# Mutating a nanobody against an HPt domain-containing protein

The target is an HPt domain-containing protein from Ruegeria profundi.

Target sequence: MADLPLDADIFDTLQDTMGEGFVEDLVNTFLEEAPGLIKEMKAAMVVGDADKFRRGAHSLKSNANVFGATDLAKQARQLELGGLNSDNGPQIEALEDRYAEASAALIEWRDG

Starting nanobody, numbered sequentially along the chain: EVQLVESGGGLVQAGGSLRLSCVASGITSRMAAVAWYRQPPGNERDWVATILRGSTNYADSVKGRFTVSRDNAKNTLYLQMNSLEPEDTATYYCWDFFAGIWGQGTLVTVSS

Predicted starting complex, target first:
Amino acid sequence: MADLPLDADIFDTLQDTMGEGFVEDLVNTFLEEAPGLIKEMKAAMVVGDADKFRRGAHSLKSNANVFGATDLAKQARQLELGGLNSDNGPQIEALEDRYAEASAALIEWRDG
Amino acid sequence: EVQLVESGGGLVQAGGSLRLSCVASGITSRMAAVAWYRQPPGNERDWVATILRGSTNYADSVKGRFTVSRDNAKNTLYLQMNSLEPEDTATYYCWDFFAGIWGQGTLVTVSS
């Protein structure tokens, strides 16, 4: 069964608080910034920079929580807490899958 | 941990100007989505101005009088307040949407 990409209570509260037009701008900013965070985490894996990896995961978790992208936030949190390890490859792939789901839902909301 | 510290508040006569600063330390979000809010005495916190990657936005009550800006090299958000009115009296807070934290606030008092 497919998980919901965005928690409706969180996302609706954001819209109620800030207004739909502002949330569209915030979504666009997230979509521009988040791929860079994932790229920074991948680069940190290559060079063994545990602090940079954790900080990137933390940032992505915080960004995901803004929109209620709970599954993405949970995956990012697991990476933040677990840090660098020998099996980060599959963990990053899962993170990318959760980002794809969240970004698609945000784009559908923005464009629909 | 991310911390935001506001400064520049004080007592000013109506018609005067103040420039507020919000300095971010330990921040990893790159200040991509940051805002000023204010809380008048005994009231709820109201949105004032936001600066995103591609836009700035202002509440109608401050448009034309307040200017938000950002210095990414210094991780500092500014609010230039001109033509101040007694209704602008409030504690001013900065907010980082993606880090999910508030500053401690700086009090602005505008006397008539």

All structures and outcomes here come from computation, not experiment.

## 1. Thr28→His

Problem: The binder's Thr28, in CDR1, grazes target Arg55 and Ser59. What does histidine do here?

Solution: Computed binding hardly moves, so the starting design remains the running best. His28 makes no lasting contact, suggesting a peripheral position.

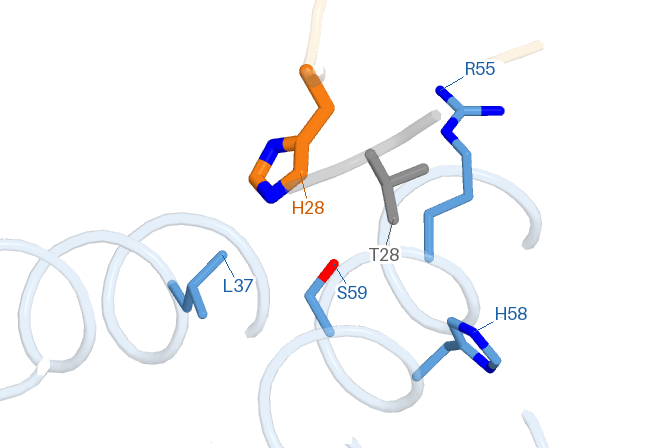
Thr28→His, with the old side chain gray, the new one orange, and target Leu37, Arg55, His58 and Ser59 blue. Dashes in these pictures mark polar contacts in a single prediction; the discussion ignores those that don't recur across predictions.

## 2. Asn57→Arg

Problem: Asn57, in CDR2, lightly touches target Phe22. Does a longer, charged side chain matter?

Solution: The calculation has no real preference, and Asn57 stays. Arginine packs against Phe22, without evident benefit.

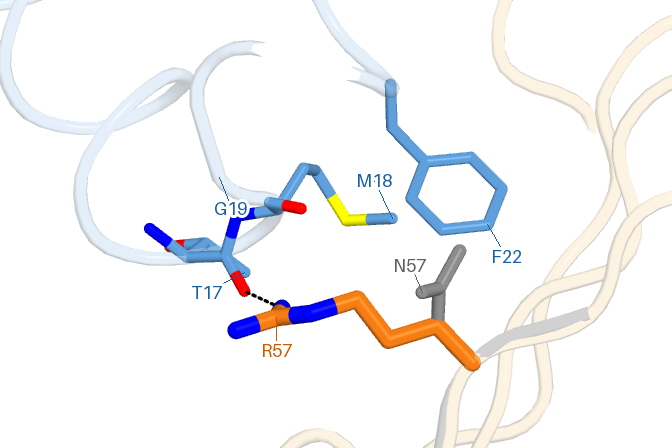
Asn57→Arg near target Thr17, Met18, Gly19 and Phe22, with the old binder laid onto the new pose.

## 3. Thr50→Gly

Problem: Thr50, in CDR2, packs against target Phe22. What if its side chain goes?

Solution: Computed binding goes up, making this mutant the running best. Gly50 only brushes Phe22, but the binder's Trp47 gains target Thr17 and its Phe97 gains target Asn63 and Val66, while its Ala32 loses target Glu33. The extra room may let neighboring residues settle better.

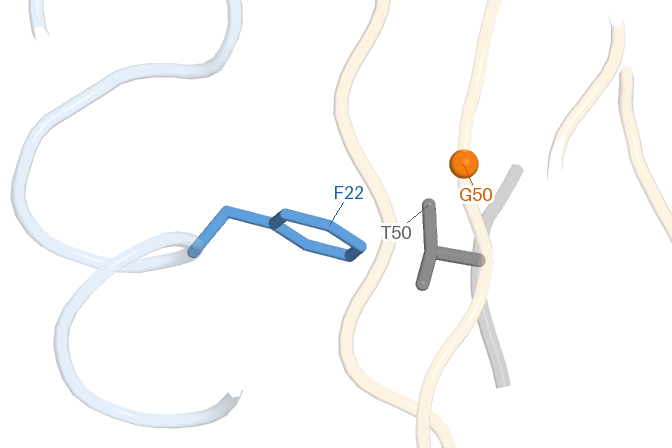
Thr50→Gly beside target Phe22.

## 4. Trp95→Val

Problem: Trp95, in CDR3, rests on target Val66. How does a small hydrophobic residue compare?

Solution: The mutant is predicted to bind far more weakly, with no reliable pose, so Trp95 stays. Valine probably cannot fill the space of the large indole ring.

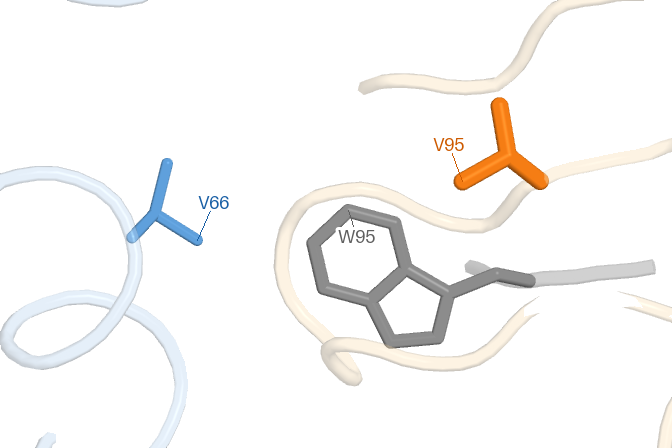
Trp95→Val beside target Val66.

## 5. Phe98→Tyr

Problem: Phe98, in CDR3, packs against target Thr29 and Phe30, and its backbone hydrogen-bonds to target Ser59. What does an added hydroxyl do?

Solution: Computed binding drops sharply, and the mutation is discarded. Its placement is uncertain, but the hydroxyl may be crowded or lack a partner in this largely nonpolar site.

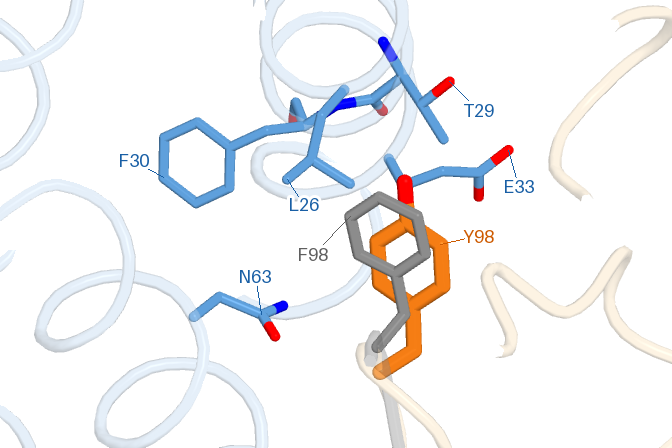
Phe98→Tyr among target Leu26, Thr29, Phe30, Glu33 and Asn63.

## 6. Arg30→Asn + Ser55→Tyr

Problem: Arg30, in CDR1, forms a salt bridge with target Glu33, and Ser55, in CDR2, hydrogen-bonds to target Asp25. What follows from replacing both?

Solution: The pair is strongly disfavored by the calculation and set aside. No dependable pose emerges. Asparagine lacks the charge and tyrosine may be too bulky, but their effects cannot be separated.

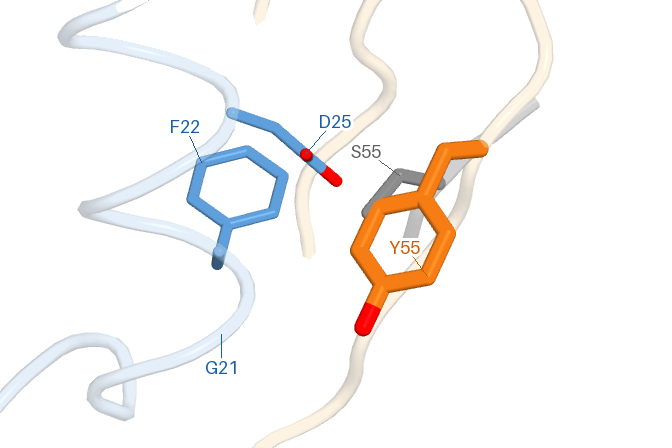
Ser55→Tyr near target Gly21, Phe22 and Asp25.

## 7. Leu52→His + Thr56→Met

Problem: In CDR2, Leu52 lies against target Phe22, Asp25 and Leu26, while Thr56 skims Phe22. How do histidine and methionine fare?

Solution: Together they are predicted to destabilize the complex greatly, and neither is kept. A rigid ring may fit poorly at 52, though with the pose unresolved, either mutation could be responsible.

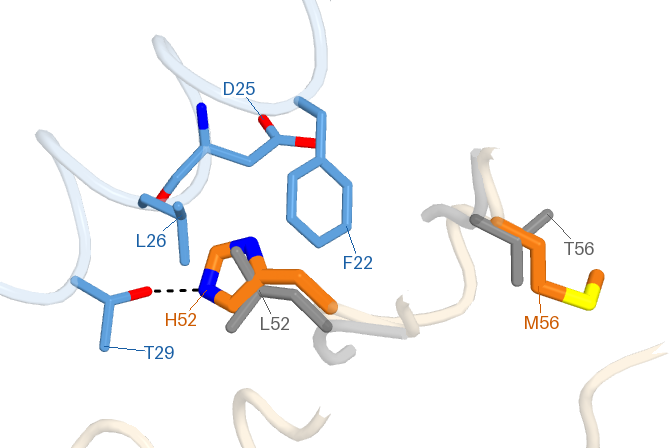
Leu52→His + Thr56→Met with target Phe22, Asp25, Leu26 and Thr29.

## 8. Ala33→Gly + Gly100→Arg

Problem: Ala33, in CDR1, just reaches target Leu26, and the backbone of Gly100, in CDR3, hydrogen-bonds to target His58. What if one shrinks and the other grows?

Solution: Computed binding falls steeply, so the running best stands. Without a trustworthy pose, contacts cannot show which mutation matters.

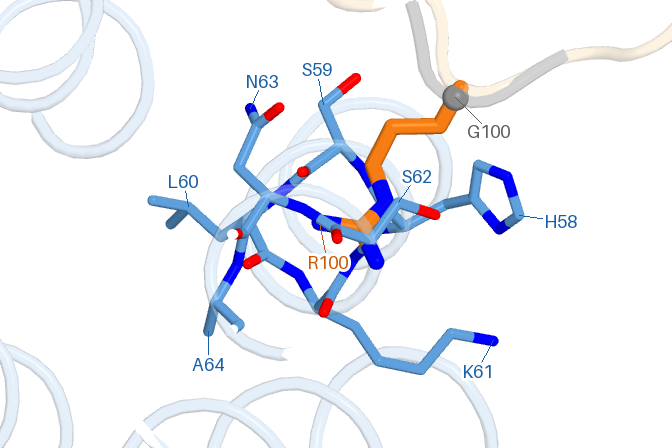
Gly100→Arg near the target stretch from His58 to Ala64, with the mutant laid onto the earlier design's pose.

## 9. Trp95→Ile

Problem: Can isoleucine take over the contact between Trp95 and target Val66?

Solution: This mutant is predicted to bind more weakly and is dropped. Its pose is uncertain, but the loss is smaller than with valine, consistent with a need for bulk.

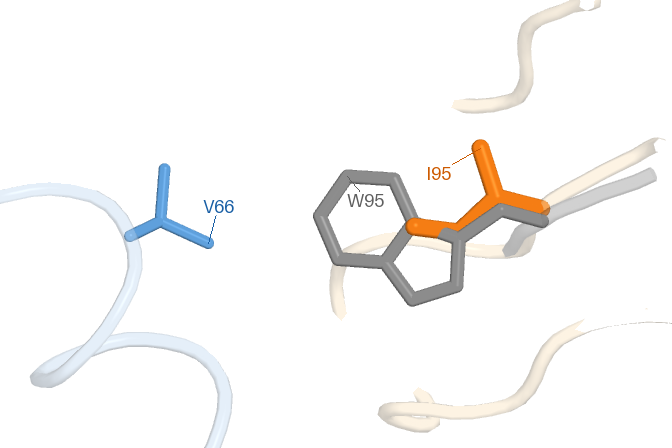
Trp95→Ile beside target Val66.

## 10. Phe97→Gln

Problem: Phe97, in CDR3, contacts target Leu26, Asn63, Val66 and Phe67. What does an amide do among them?

Solution: The calculation heavily disfavors it, leaving Phe97 in place. The model settles on no clear pose; burying a polar group on this mostly hydrophobic patch is probably costly.

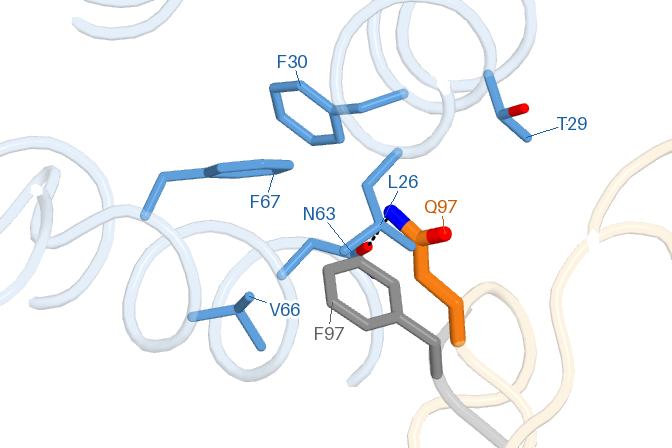
Phe97→Gln among target Leu26, Thr29, Phe30, Asn63, Val66 and Phe67.

## 11. Phe98→Asn

Problem: Phe98 leans on target Thr29 and Phe30. How does a small polar residue compare?

Solution: Computed binding goes down, and Phe98 stays. The pose is unreliable, but this and the tyrosine result suggest a site suited to a plain nonpolar ring.

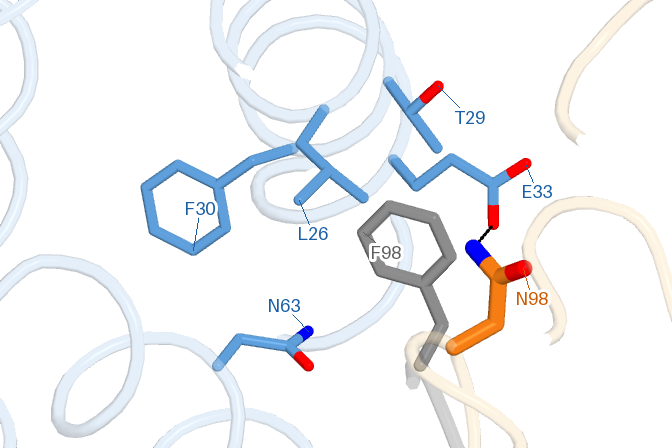
Phe98→Asn among target Leu26, Thr29, Phe30, Glu33 and Asn63.

## 12. Ser55→Asp

Problem: Ser55 hydrogen-bonds to target Asp25. What happens with a carboxylate in its place?

Solution: Much weaker binding is predicted, so serine is retained. No convincing pose is found, but two neighboring negative charges would likely repel.

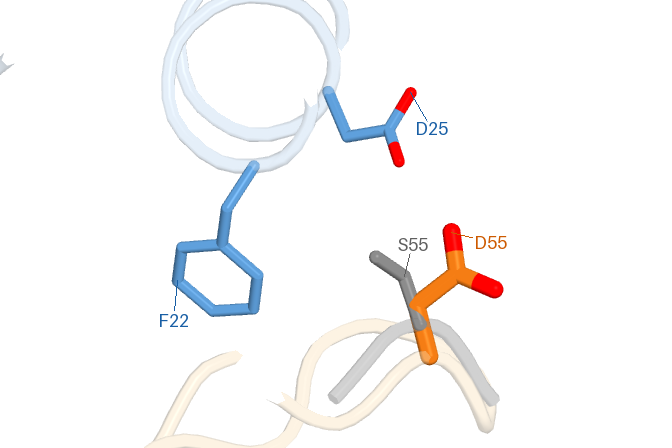
Ser55→Asp near target Phe22 and Asp25.

## 13. Leu52→Gln

Problem: Leu52 packs against target Phe22, Asp25 and Leu26. How does glutamine fare here?

Solution: It is predicted to stabilize the complex, and joins Gly50 in the running best. Gln52 keeps that packing and hydrogen-bonds to target Thr29 and the backbone of Phe22 and Leu26, which plausibly pays for burying its amide. Meanwhile the binder's Phe97 trades target Asn63, Val66 and Phe67 for Met18 and Phe22.

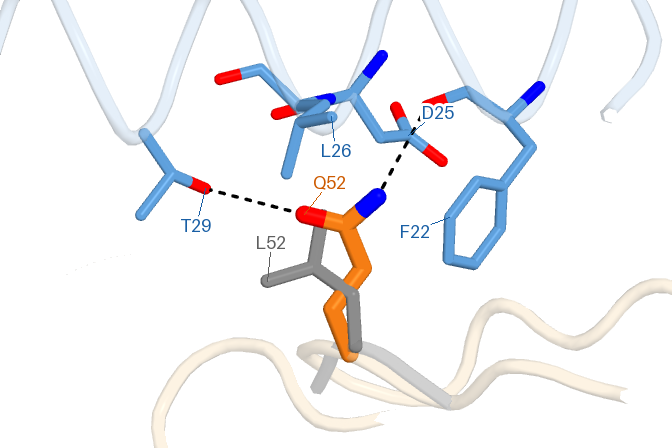
Leu52→Gln with target Phe22, Asp25, Leu26 and Thr29.

## 14. Gln52→Val + Phe97→Ile

Problem: Gln52 makes the contacts just described, and Phe97 lies on target Met18, Phe22 and Leu26. What do two branched aliphatic residues do?

Solution: The mutant is predicted to bind more tightly and becomes the running best. Val52 keeps the packing without the hydrogen bonds, while Ile97 keeps its three partners and adds target Val66.

The binder's Arg53, Trp95 and Phe98 gain target Asp25, Met18 and Phe67, respectively, while its residues 98 and 100 lose their backbone hydrogen bonds. Better nonpolar fit may outweigh these losses, but neither mutation can be credited alone.

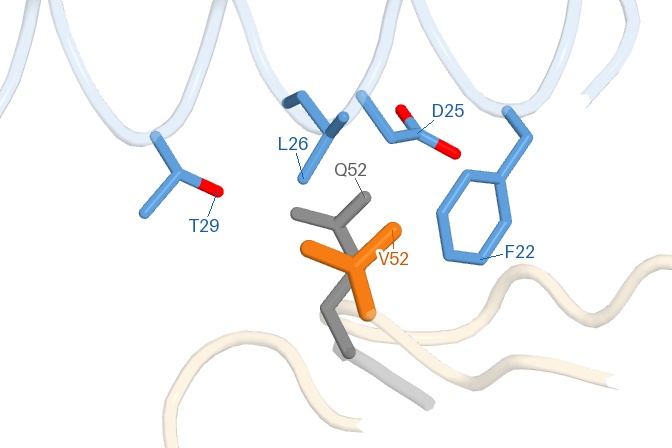
Gln52→Val with target Phe22, Asp25, Leu26 and Thr29.

## 15. Gly100→Gln

Problem: Gly100 now has no consistent target contact. What does a glutamine side chain change?

Solution: Computed binding rises greatly, and Gln100 enters the running best. It only grazes target Ser62, Asn65 and Val66, and the binder's Trp95 loses target Met18, so the contacts do not explain so large a gain.

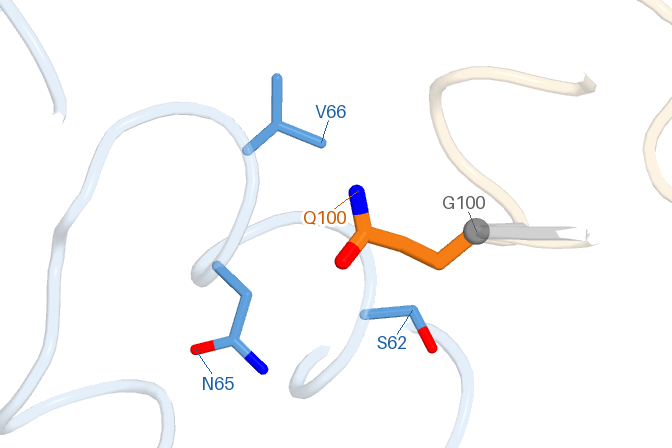
Gly100→Gln near target Ser62, Asn65 and Val66.

## 16. Ala33→Leu

Problem: Ala33 brushes target Leu26. What does a larger hydrophobic residue do?

Solution: It is predicted to destabilize the complex severely and is not adopted. Leu33 packs against target Thr29, but the binder's Ile97 loses target Met18. The added bulk may push the surfaces out of register.

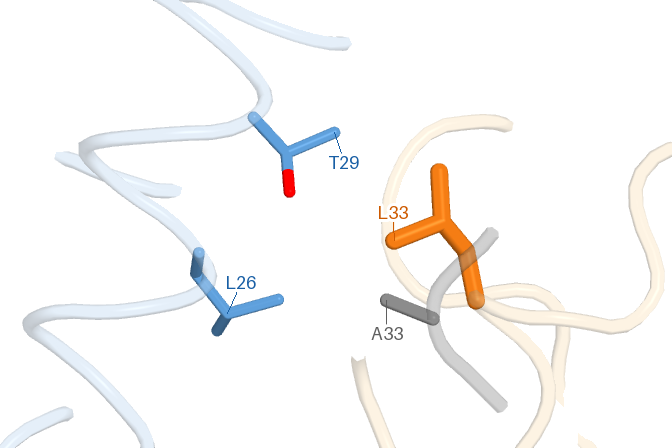
Ala33→Leu near target Leu26 and Thr29.

## 17. Ala33→Gly

Problem: What if Ala33 instead loses the methyl group that grazes target Leu26?

Solution: Computed binding is essentially unchanged, and alanine stays. Gly33 makes no stable contact, and the binder's Phe98 loses target Phe30. Smallness seems sufficient here, which points toward Arg100 as the trouble in mutant 8, although that background differed.

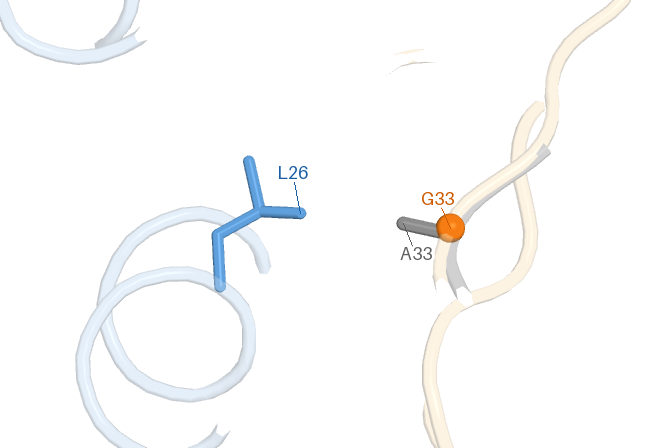
Ala33→Gly beside target Leu26.

## What this target wants

The overall best is mutant 15, carrying Thr50→Gly + Leu52→Val + Phe97→Ile + Gly100→Gln. It has a confidently modelled interface and is predicted to bind far more tightly than the start.

Final sequence: EVQLVESGGGLVQAGGSLRLSCVASGITSRMAAVAWYRQPPGNERDWVAGIVRGSTNYADSVKGRFTVSRDNAKNTLYLQMNSLEPEDTATYYCWDIFAQIWGQGTLVTVSS

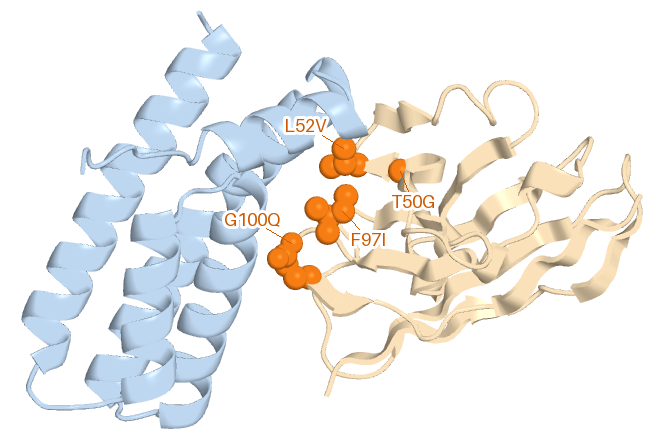
The final complex, with the target pale blue, the binder pale orange and the side chains that differ from the start as orange spheres.

The predictions favor covering the target's helical, hydrophobic face of Met18, Phe22, Leu26, Phe30, Val66 and Phe67. The binder does this with Trp47, Val52, Ile97 and Phe98. Position 97 suits a nonpolar side chain, 98 phenylalanine, and nearby 95 bulky tryptophan. Position 52 accepts an aliphatic residue or a glutamine with hydrogen-bond partners.

Along the target's acidic edge, the favored design pairs the binder's Arg30 with Glu33, its Arg53 with Glu32 and its Ser55 with Asp25. The calculation also prefers glycine at binder position 50, a small residue at 33 and glutamine at 100. It disfavors leucine at 33, negative charge at 55, smaller aliphatic residues at 95, and the polar replacements tried at 97 and 98.